The target was a DUF3868 domain-containing protein from an unclassified member of the Spirochaetota, and the sequence used may be one domain of it. Its binding site was a patch of β-strands and neighboring loops, with hydrophobic side chains bordered by charged ones.

Target sequence: MNKINKIKYLMSVVCMLCTILPAEGQEVVLDASFFKTFNSRQIILRDDILSGLTNKVIIGRGKITSISASERYKKRYRIVIESSDSLLYNQKMVFFVFLENKDTVDLLSLESKFEFKGQLMGFTPLGTKRNEYILDVILMDGSTLIE

Starting design, a 69-residue minibinder: SRELQERMAERLVETEMAEESPEEQAEFMRFFERFLEERPGLTDEQLDNPNTFENVFVVALIEWKKQNQ

Modelled complex:
């Protein structure tokens, strides 16, 4: 790869990260459009995209597959949400959303759709194909959208 | 280590599968072993982290329950 092509490659990677990564303080919506773009990226870039979202606010949605409470959790309650949008693009994104407010949890039911806004705390890729991820989220107070 | 992971799995079976029979618990553990084998990208370093391990265990448990409906 000559010097010009190496520079073009590096600029392309930077531009791609800029179009996916939010400006500081902006929210990123992990919807069908996000996963369409995410699925089109080279596998080696996918962890970097999610690393760029870590400690930032995300909006996610999907089907509730588990609701649990434990003193061991980061917050009292844990909701496991399977992203239906990710499945449209051969991705399996599972949100582990932690929250403290019992009144919010009491309004939720298994298999219902749920939209949330929270801080991305980290992620776990589940395979070398980078098409399955667990995302850990702390819910922002007062930001739950029940549908 | 593998020994640490096995201890964490035993503990999680006790807390997360208390309502399932010993036979069902054993069936799940065989499913979980296969689940991990199919995902070699999960490193021992990741699986030695108790929070990561529990998250992976719960995902596998949810998948296993779907197959047994």
């Amino acid at each position: 790869m000559n010097k010009i092509n190496k520079i073009k490659y590096l600029m392309s990677v930077v531009c791609m990260l800029c179009t996916i990564l939010p400006a500081e303080g902006q929210e990123v919506v992990l919807d069908a459009s996000f996963f369409k773009t995410f699925n089109s990226r080279q596998i080696i870039l996918r962890d970097d995209i999610l690393s760029g979202l870590t400690n930032k606010v995300i909006i996610g949605r999907g089907k509730i597959t588990s609701i649990s409470a434990s003193e061991r959790y980061k917050k009292r309650y844990r909701i496991v949400i399977e992203s239906s949008d990710s499945l449209l693009y051969n991705q399996k994104m599972v949100f582990f959303v932690f929250l403290e407010n019992k009144d919010t949890v009491d309004l939720l039911s298994l298999e219902s759709k749920f939209e949330f806004k929270g801080q991305l705390m980290g992620f776990t890729p589940l395979g070398t194909k980078r098409n399955e991820y667990i995302l850990d989220v702390i819910l922002m107070d007062g930001s739950t959208l029940i549908e | 280590s593998r020994e640490l992971q096995e201890r964490m799995a035993e503990r999680l079976v006790e807390t997360e599968m208390a309502e399932e029979s010993p036979e069902e618990q054993a069936e799940f553990m065989r499913f979980f072993e296969r689940f991990l084998e199919e995902r070699p990208g999960l490193t021992d370093e990741q699986l030695d982290n108790p929070n990561t391990f529990e998250n992976v265990f719960v995902v596998a448990l949810i998948e296993w329950k779907k197959q047994n409906q």

The target's strands presented V80, F96 and I134, along with the charged R78, E82, K92, E132 and D136, while its loops supplied R72 and L126. The binder laid its fourth helix on the strands and reached L126 with a loop. Nothing here was measured: the structures were predicted, and each mutation's effect was inferred from how the prediction rated the interface. Each mutant was compared with the reference, the best design up to that point.

The first mutant combined R to V at position 39 with E to F at position 54. The binder's R39 had rested on the target's L126 and formed a salt bridge with E132, while E54 had paired with R72 and R78. The combination was predicted to be very harmful, and no reliable binding pose emerged. Removing both charged partners may have been the cause, though their shares could not be separated.

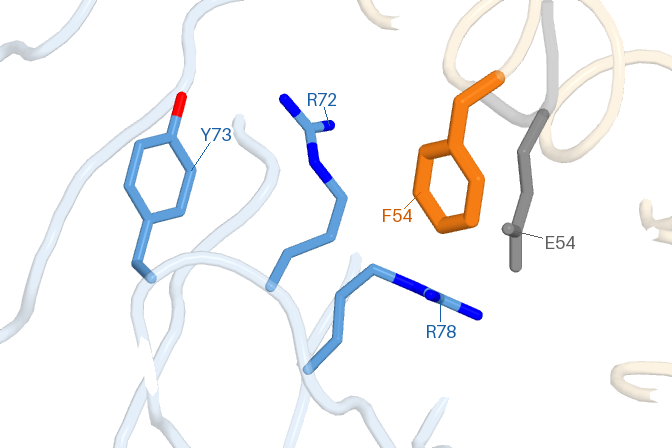
E to F at position 54 near the target's R72, Y73 and R78, with the old side chain in gray, the new one in orange and target residues in blue. In every panel, a dashed line is a polar contact in that particular model; the description keeps to bonds found in a majority of the models.

E to D at position 54 kept the charge that had engaged the target's R72 and R78, on a side chain one carbon shorter. This mutant was inferior by the score. D54 only grazed R78, and the binder's I62 lost its contact with the target's T65. The shorter acid apparently could not span the distance to the arginines.

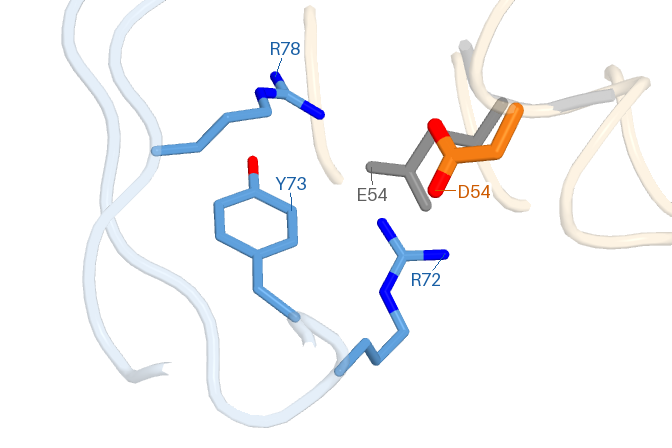
E to D at position 54, shown with the target's R72, Y73 and R78.

In the binder's loop, L to Q at position 42 replaced a leucine that had lain against the target's L126. It was computed to be strongly unfavorable, and the model could not place the binder with confidence. A polar amide was probably a poor substitute in a contact between two hydrophobic side chains.

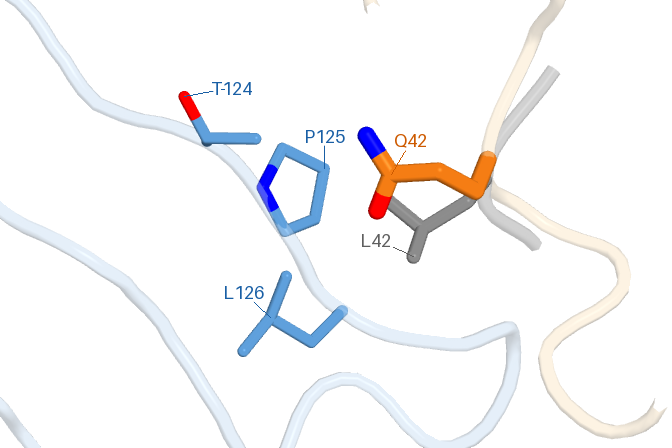
L to Q at position 42 beside the target's T124, P125 and L126.

Another mutant joined L to E at position 42 with N to Q at position 55. L42 had met the target's L126, and N55 had packed against F96 and I134 while hydrogen bonding to D136. The pair was predicted to be harmful. E42 made only marginal contact with L126 and G127. Q55 kept the packing and added T124, which replaced D136 as its hydrogen-bond partner. The binder's E54 also lost R72, and V58 lost R78. Either the weaker loop contact or the longer amide could have been responsible.

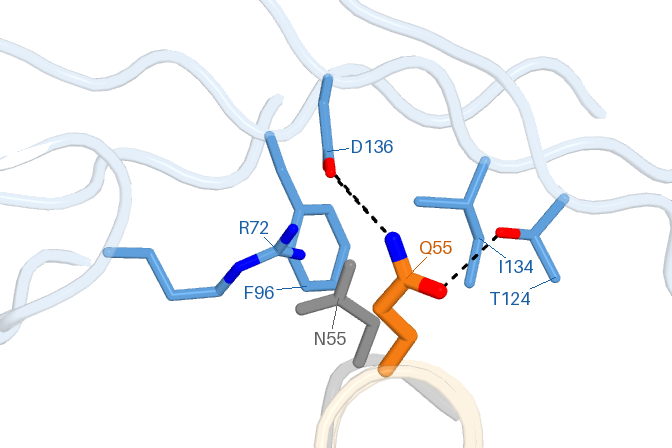
N to Q at position 55 among the target's R72, F96, T124, I134 and D136.

V to P at position 58 altered a residue in the fourth helix that had nestled against the target's R78 and F96. By the score this mutant was far inferior, and it had no dependable pose. Proline lacks the backbone NH needed for helical hydrogen bonding, so it likely distorted the main binding helix.

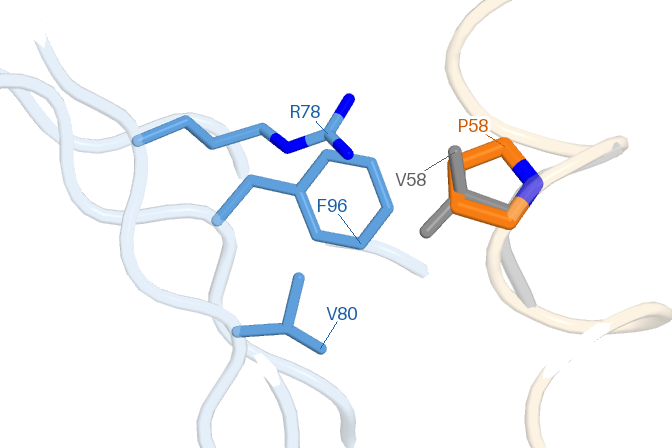
V to P at position 58 with the target's R78, V80 and F96.

With N to D at position 55, an acid of almost the same shape replaced the amide that had touched the target's F96 and I134 and hydrogen bonded to D136. The computed effect was strongly unfavorable. D55 kept the packing and gained a salt bridge with R72, but it put a negative charge beside D136, and the binder's V58 lost contact with R78. Trading a hydrogen bond for repulsion plausibly cost more than the new bridge returned.

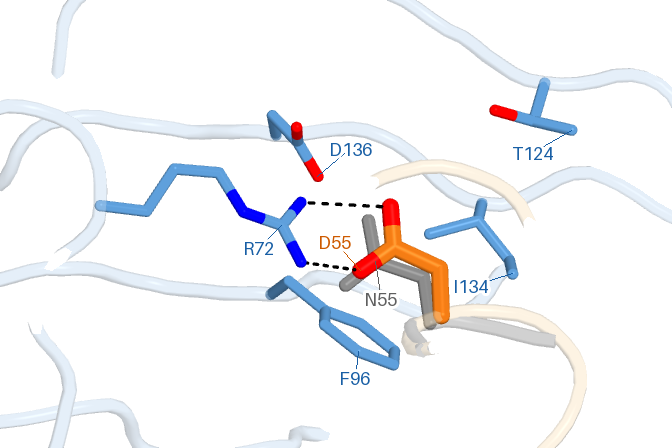
N to D at position 55, with the target's R72, F96, T124, I134 and D136 drawn.

N to S at position 55 came together with V to W at position 56. N55 had contacted the target's F96, I134 and D136, whereas V56 had only brushed L126 and I134. This mutant was predicted to be very harmful, and its placement was uncertain. Serine may have been too short to do the asparagine's job, or tryptophan too large for the adjacent space.

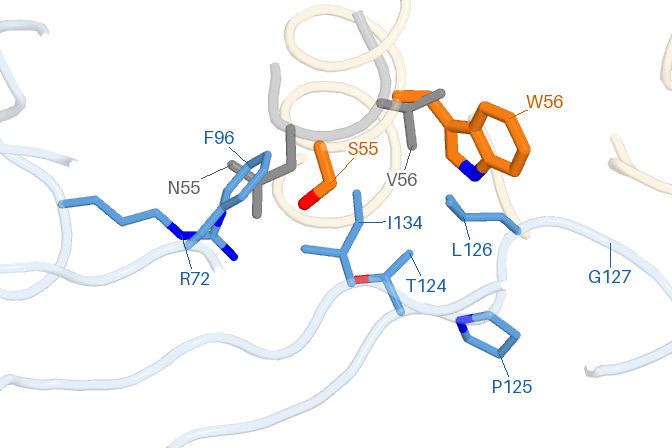
N to S at position 55 and V to W at position 56, near the target's R72, F96, T124 to G127 and I134.

K to R at position 66 preserved the positive charge of a lysine that had formed a salt bridge with the target's E82. It was computed to be strongly unfavorable, with no trustworthy pose. Arginine can also pair with glutamate, so the original contact did not explain a loss this large.

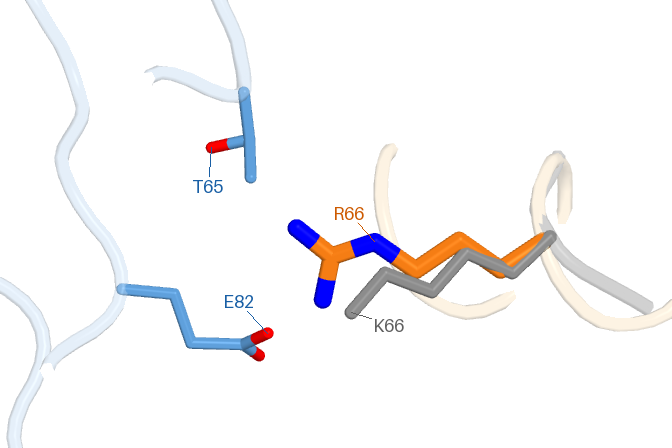
K to R at position 66 near the target's T65 and E82, with the mutant laid onto the earlier design's pose.

E to K at position 54 reversed the charge of the residue that had bridged the target's R72 and R78. The score judged this mutant inferior. K54 sat close to the positive R78, and the likely repulsion was evidently not offset by new packing between the binder's N51 and R72.

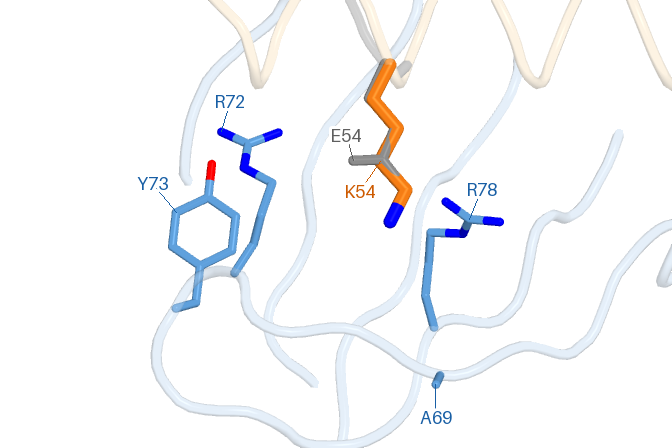
E to K at position 54 beside the target's A69, R72, Y73 and R78.

R to K at position 39 was paired with E to L at position 54. The old arginine had contacted the target's L126 and E132, and the old glutamate R72 and R78. Together the mutations were predicted to be harmless but no improvement, so the reference stayed. K39 held the bridge to E132 without the L126 packing, and L54 scarcely reached the arginines. The binder's I62 lost T65, but N51 now packed against R72 and N55 hydrogen bonded to it. Those additions may have compensated, and the salt bridges at position 54 were evidently dispensable in this combination.

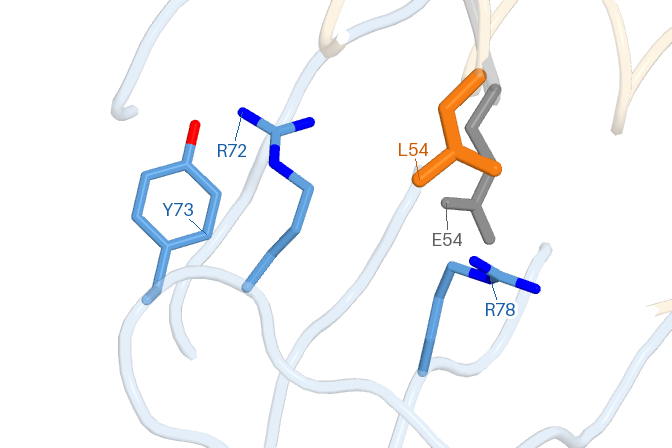
E to L at position 54 with the target's R72, Y73 and R78.

L to R at position 4 changed a residue in the first helix that had no persistent contact with the target. Its computed effect was neutral, and it was not kept. R4 stayed clear of the target too, which probably explained the indifference.

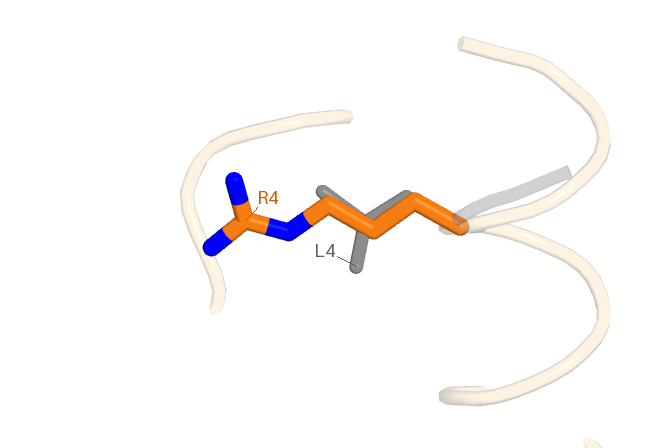
L to R at position 4, with no target residue close enough to be drawn.

Two loop mutations were then combined, R to Y at position 39 and L to A at position 42. Both original residues had leaned on the target's L126, and R39 had also paired with E132. The outcome was computed to be unfavorable. Y39 still met L126 but had no salt bridge, and A42 gave up the packing while making a backbone-to-backbone hydrogen bond with P125. The binder's V56 gained contact with L126, and K66 came near the target's similarly charged K92. The lost bridge and the smaller hydrophobic side chain were both plausible causes.

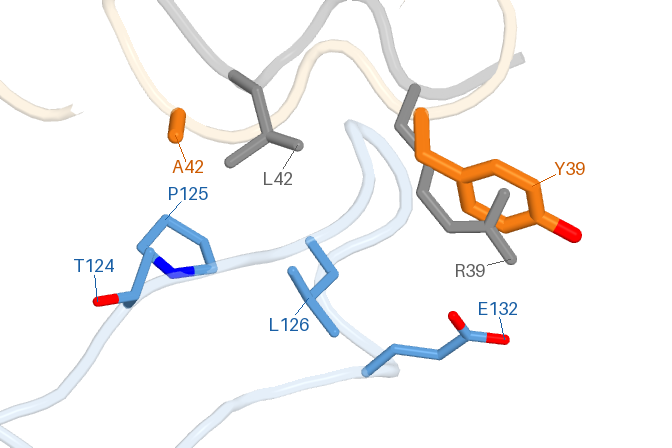
R to Y at position 39 and L to A at position 42, by the target's T124, P125, L126 and E132.

V to I at position 59 added one carbon to a side chain seated against the target's F96 and I134. The mutation was predicted to be very harmful and left the binding pose unresolved. One reading was that the valine already filled the available space.

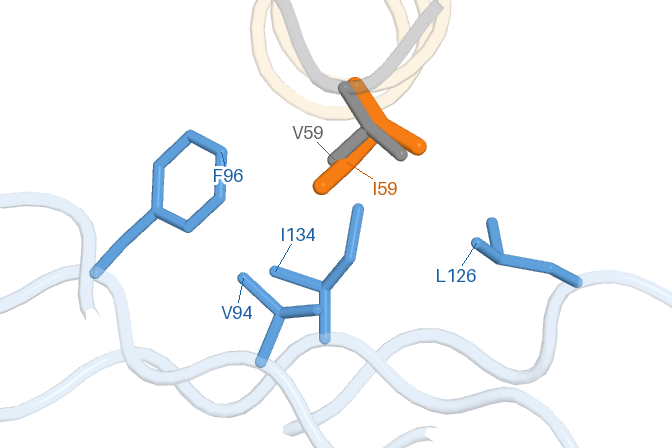
V to I at position 59 facing the target's V94, F96, L126 and I134.

F to Y at position 31 accompanied Q to M at position 46. F31, in the second helix, had made no lasting target contact, and Q46, in the third, had lightly touched the target's T124 and P125. This mutant was superior by the score and became the reference, carrying both mutations forward. Y31 remained off the interface, while M46 packed against P125. A flexible hydrophobic side chain suits a proline ring, making methionine the likelier contributor, although neither mutation was tested alone.

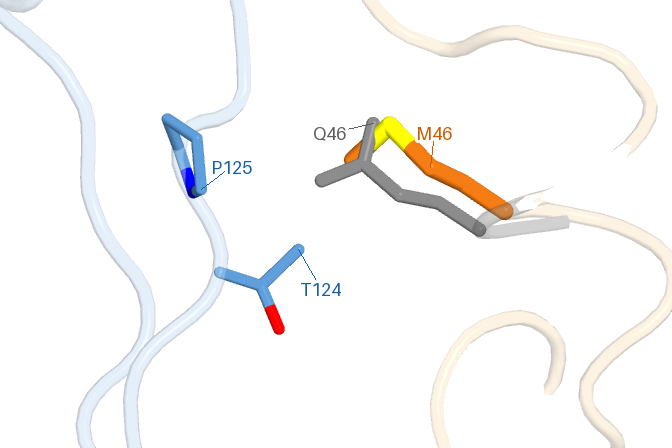
Q to M at position 46 next to the target's T124 and P125.

On that background, N to D at position 49 changed a loop residue with no stable target contact. It was predicted to be very helpful, and the mutant became the new reference. D49 did not engage the target either, but the binder's N51 gained packing against R72 and N55 a hydrogen bond to it. Aspartate may have steadied the start of the fourth helix, where negative charge is generally welcome. The same R72 contacts had appeared earlier without a net gain, so they were an incomplete explanation.

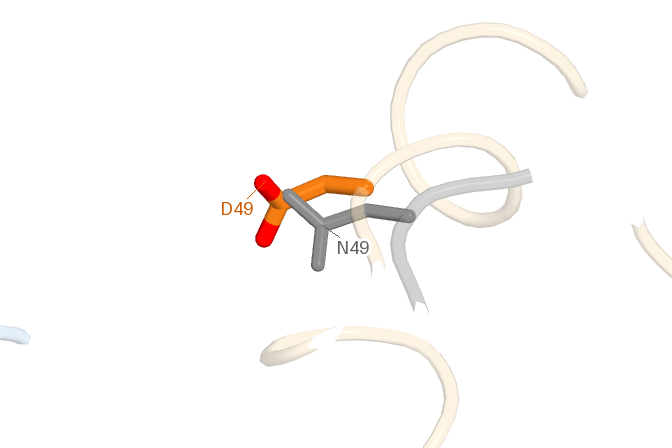
N to D at position 49, with no target residue near enough to be shown.

N to D at position 55 was next combined with V to R at position 56. In the reference, N55 hydrogen bonded to the target's R72, T124 and D136 and packed against F96 and I134, while V56 skimmed T124, L126 and I134. The pair was computed to be strongly unfavorable, and no convincing pose was found. D55 alone had fared badly on the starting design, so repulsion from D136 may have sufficed, leaving the role of R56 unknown.

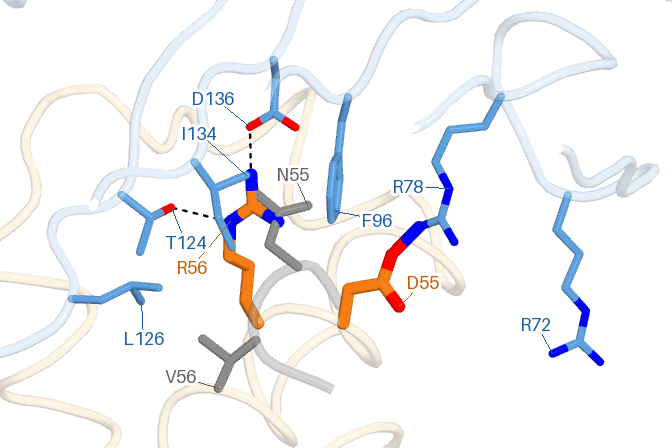
N to D at position 55 and V to R at position 56, among the target's R72, R78, F96, T124, L126, I134 and D136.

E to S at position 54 and K to H at position 66 replaced the residues that had paired with the target's two arginines, R72 and R78, and with E82, respectively. The resulting mutant was far inferior by the score. Neither new side chain held a target contact, and the binder's N51 lost R72. Its E63 exchanged one acidic neighbor on the target, E82, for another, E132. Losing salt bridges at both ends of the helix probably loosened its seating.

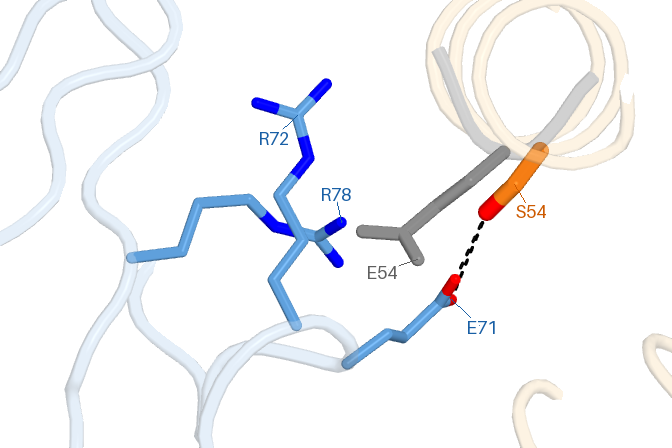
E to S at position 54 near the target's E71, R72 and R78.

V to Y at position 58 put an aromatic ring where valine had fitted against the target's R78 and F96. The prediction marked it as harmful. Y58 kept both contacts and added a hydrogen bond to R78, but a salt bridge that the reference made between the binder's E16 and R78 disappeared. The larger ring may have disturbed the arginine's position.

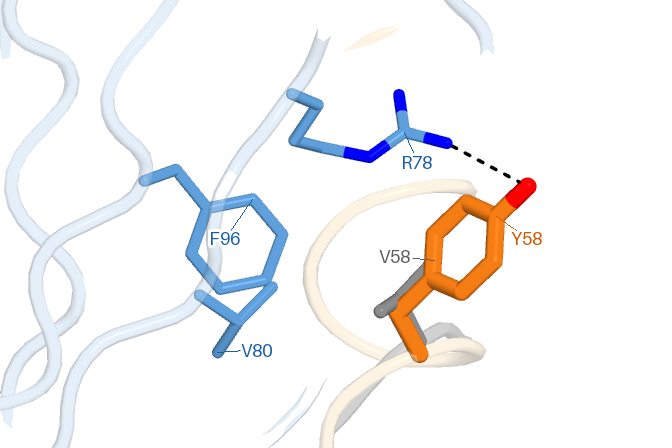
V to Y at position 58, shown against the target's R78, V80 and F96.

E to Q at position 54 was combined with N to Y at position 55. E54 had bridged the target's R72 and R78, and N55 had contacted R72, F96, T124, I134 and D136. This was computed to be strongly unfavorable. Q54 hardly met R78. Y55 hydrogen bonded to R72 and D136 and packed against both, as well as F96, F98 and I134. The binder's E63 gained packing with K92, but M46 lost P125, V58 lost R78 and I62 lost S66. Tyrosine may have gained local contacts by shifting the rest of the binder, though the missing charge at position 54 could also have mattered.

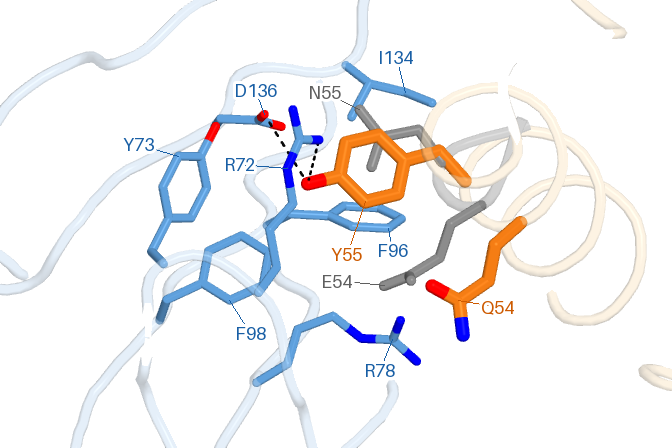
E to Q at position 54 and N to Y at position 55, with the target's R72, Y73, R78, F96, F98, I134 and D136.

The best design overall carried F to Y at position 31, Q to M at position 46 and N to D at position 49. It was far superior to the start by the score, and its predicted interface was confident.

Final design: SRELQERMAERLVETEMAEESPEEQAEFMRYFERFLEERPGLTDEMLDDPNTFENVFVVALIEWKKQNQ

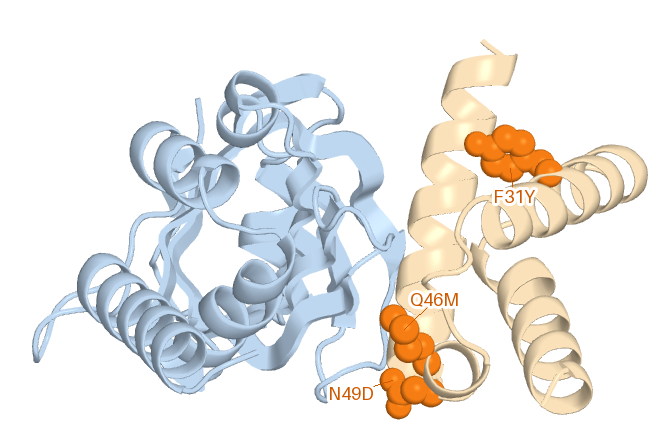
The whole final complex, with the target in pale blue, the binder in pale orange and side chains that differ from the start as orange spheres.

The predictions favored a helix with compact side chains over the target's F96 and I134: asparagine at binder position 55, hydrogen bonding to R72, T124 and D136, and valines at 58 and 59. The binder's I62 extended this face to the target's S66 and V80, though it was never varied. Outside that helix, they favored leucine at 42 against L126, methionine at 46 against P125 (introduced with Y31), and aspartate at 49, which seemed to act indirectly.

Around the core, the favored design matched the target's charges, with E16 opposite R78, R39 opposite E132, E54 opposite R72 and R78, E63 opposite K92, and K66 opposite E82. Lysine at 39 with leucine at 54 was tolerated, but no replacement at 66 was. The predictions argued against an acid at 55, a positive charge or shorter acid at 54, a polar residue at 42, proline at 58, and extra bulk at 58 or 59. They favored preserving the central helix and seeking gains at its margins.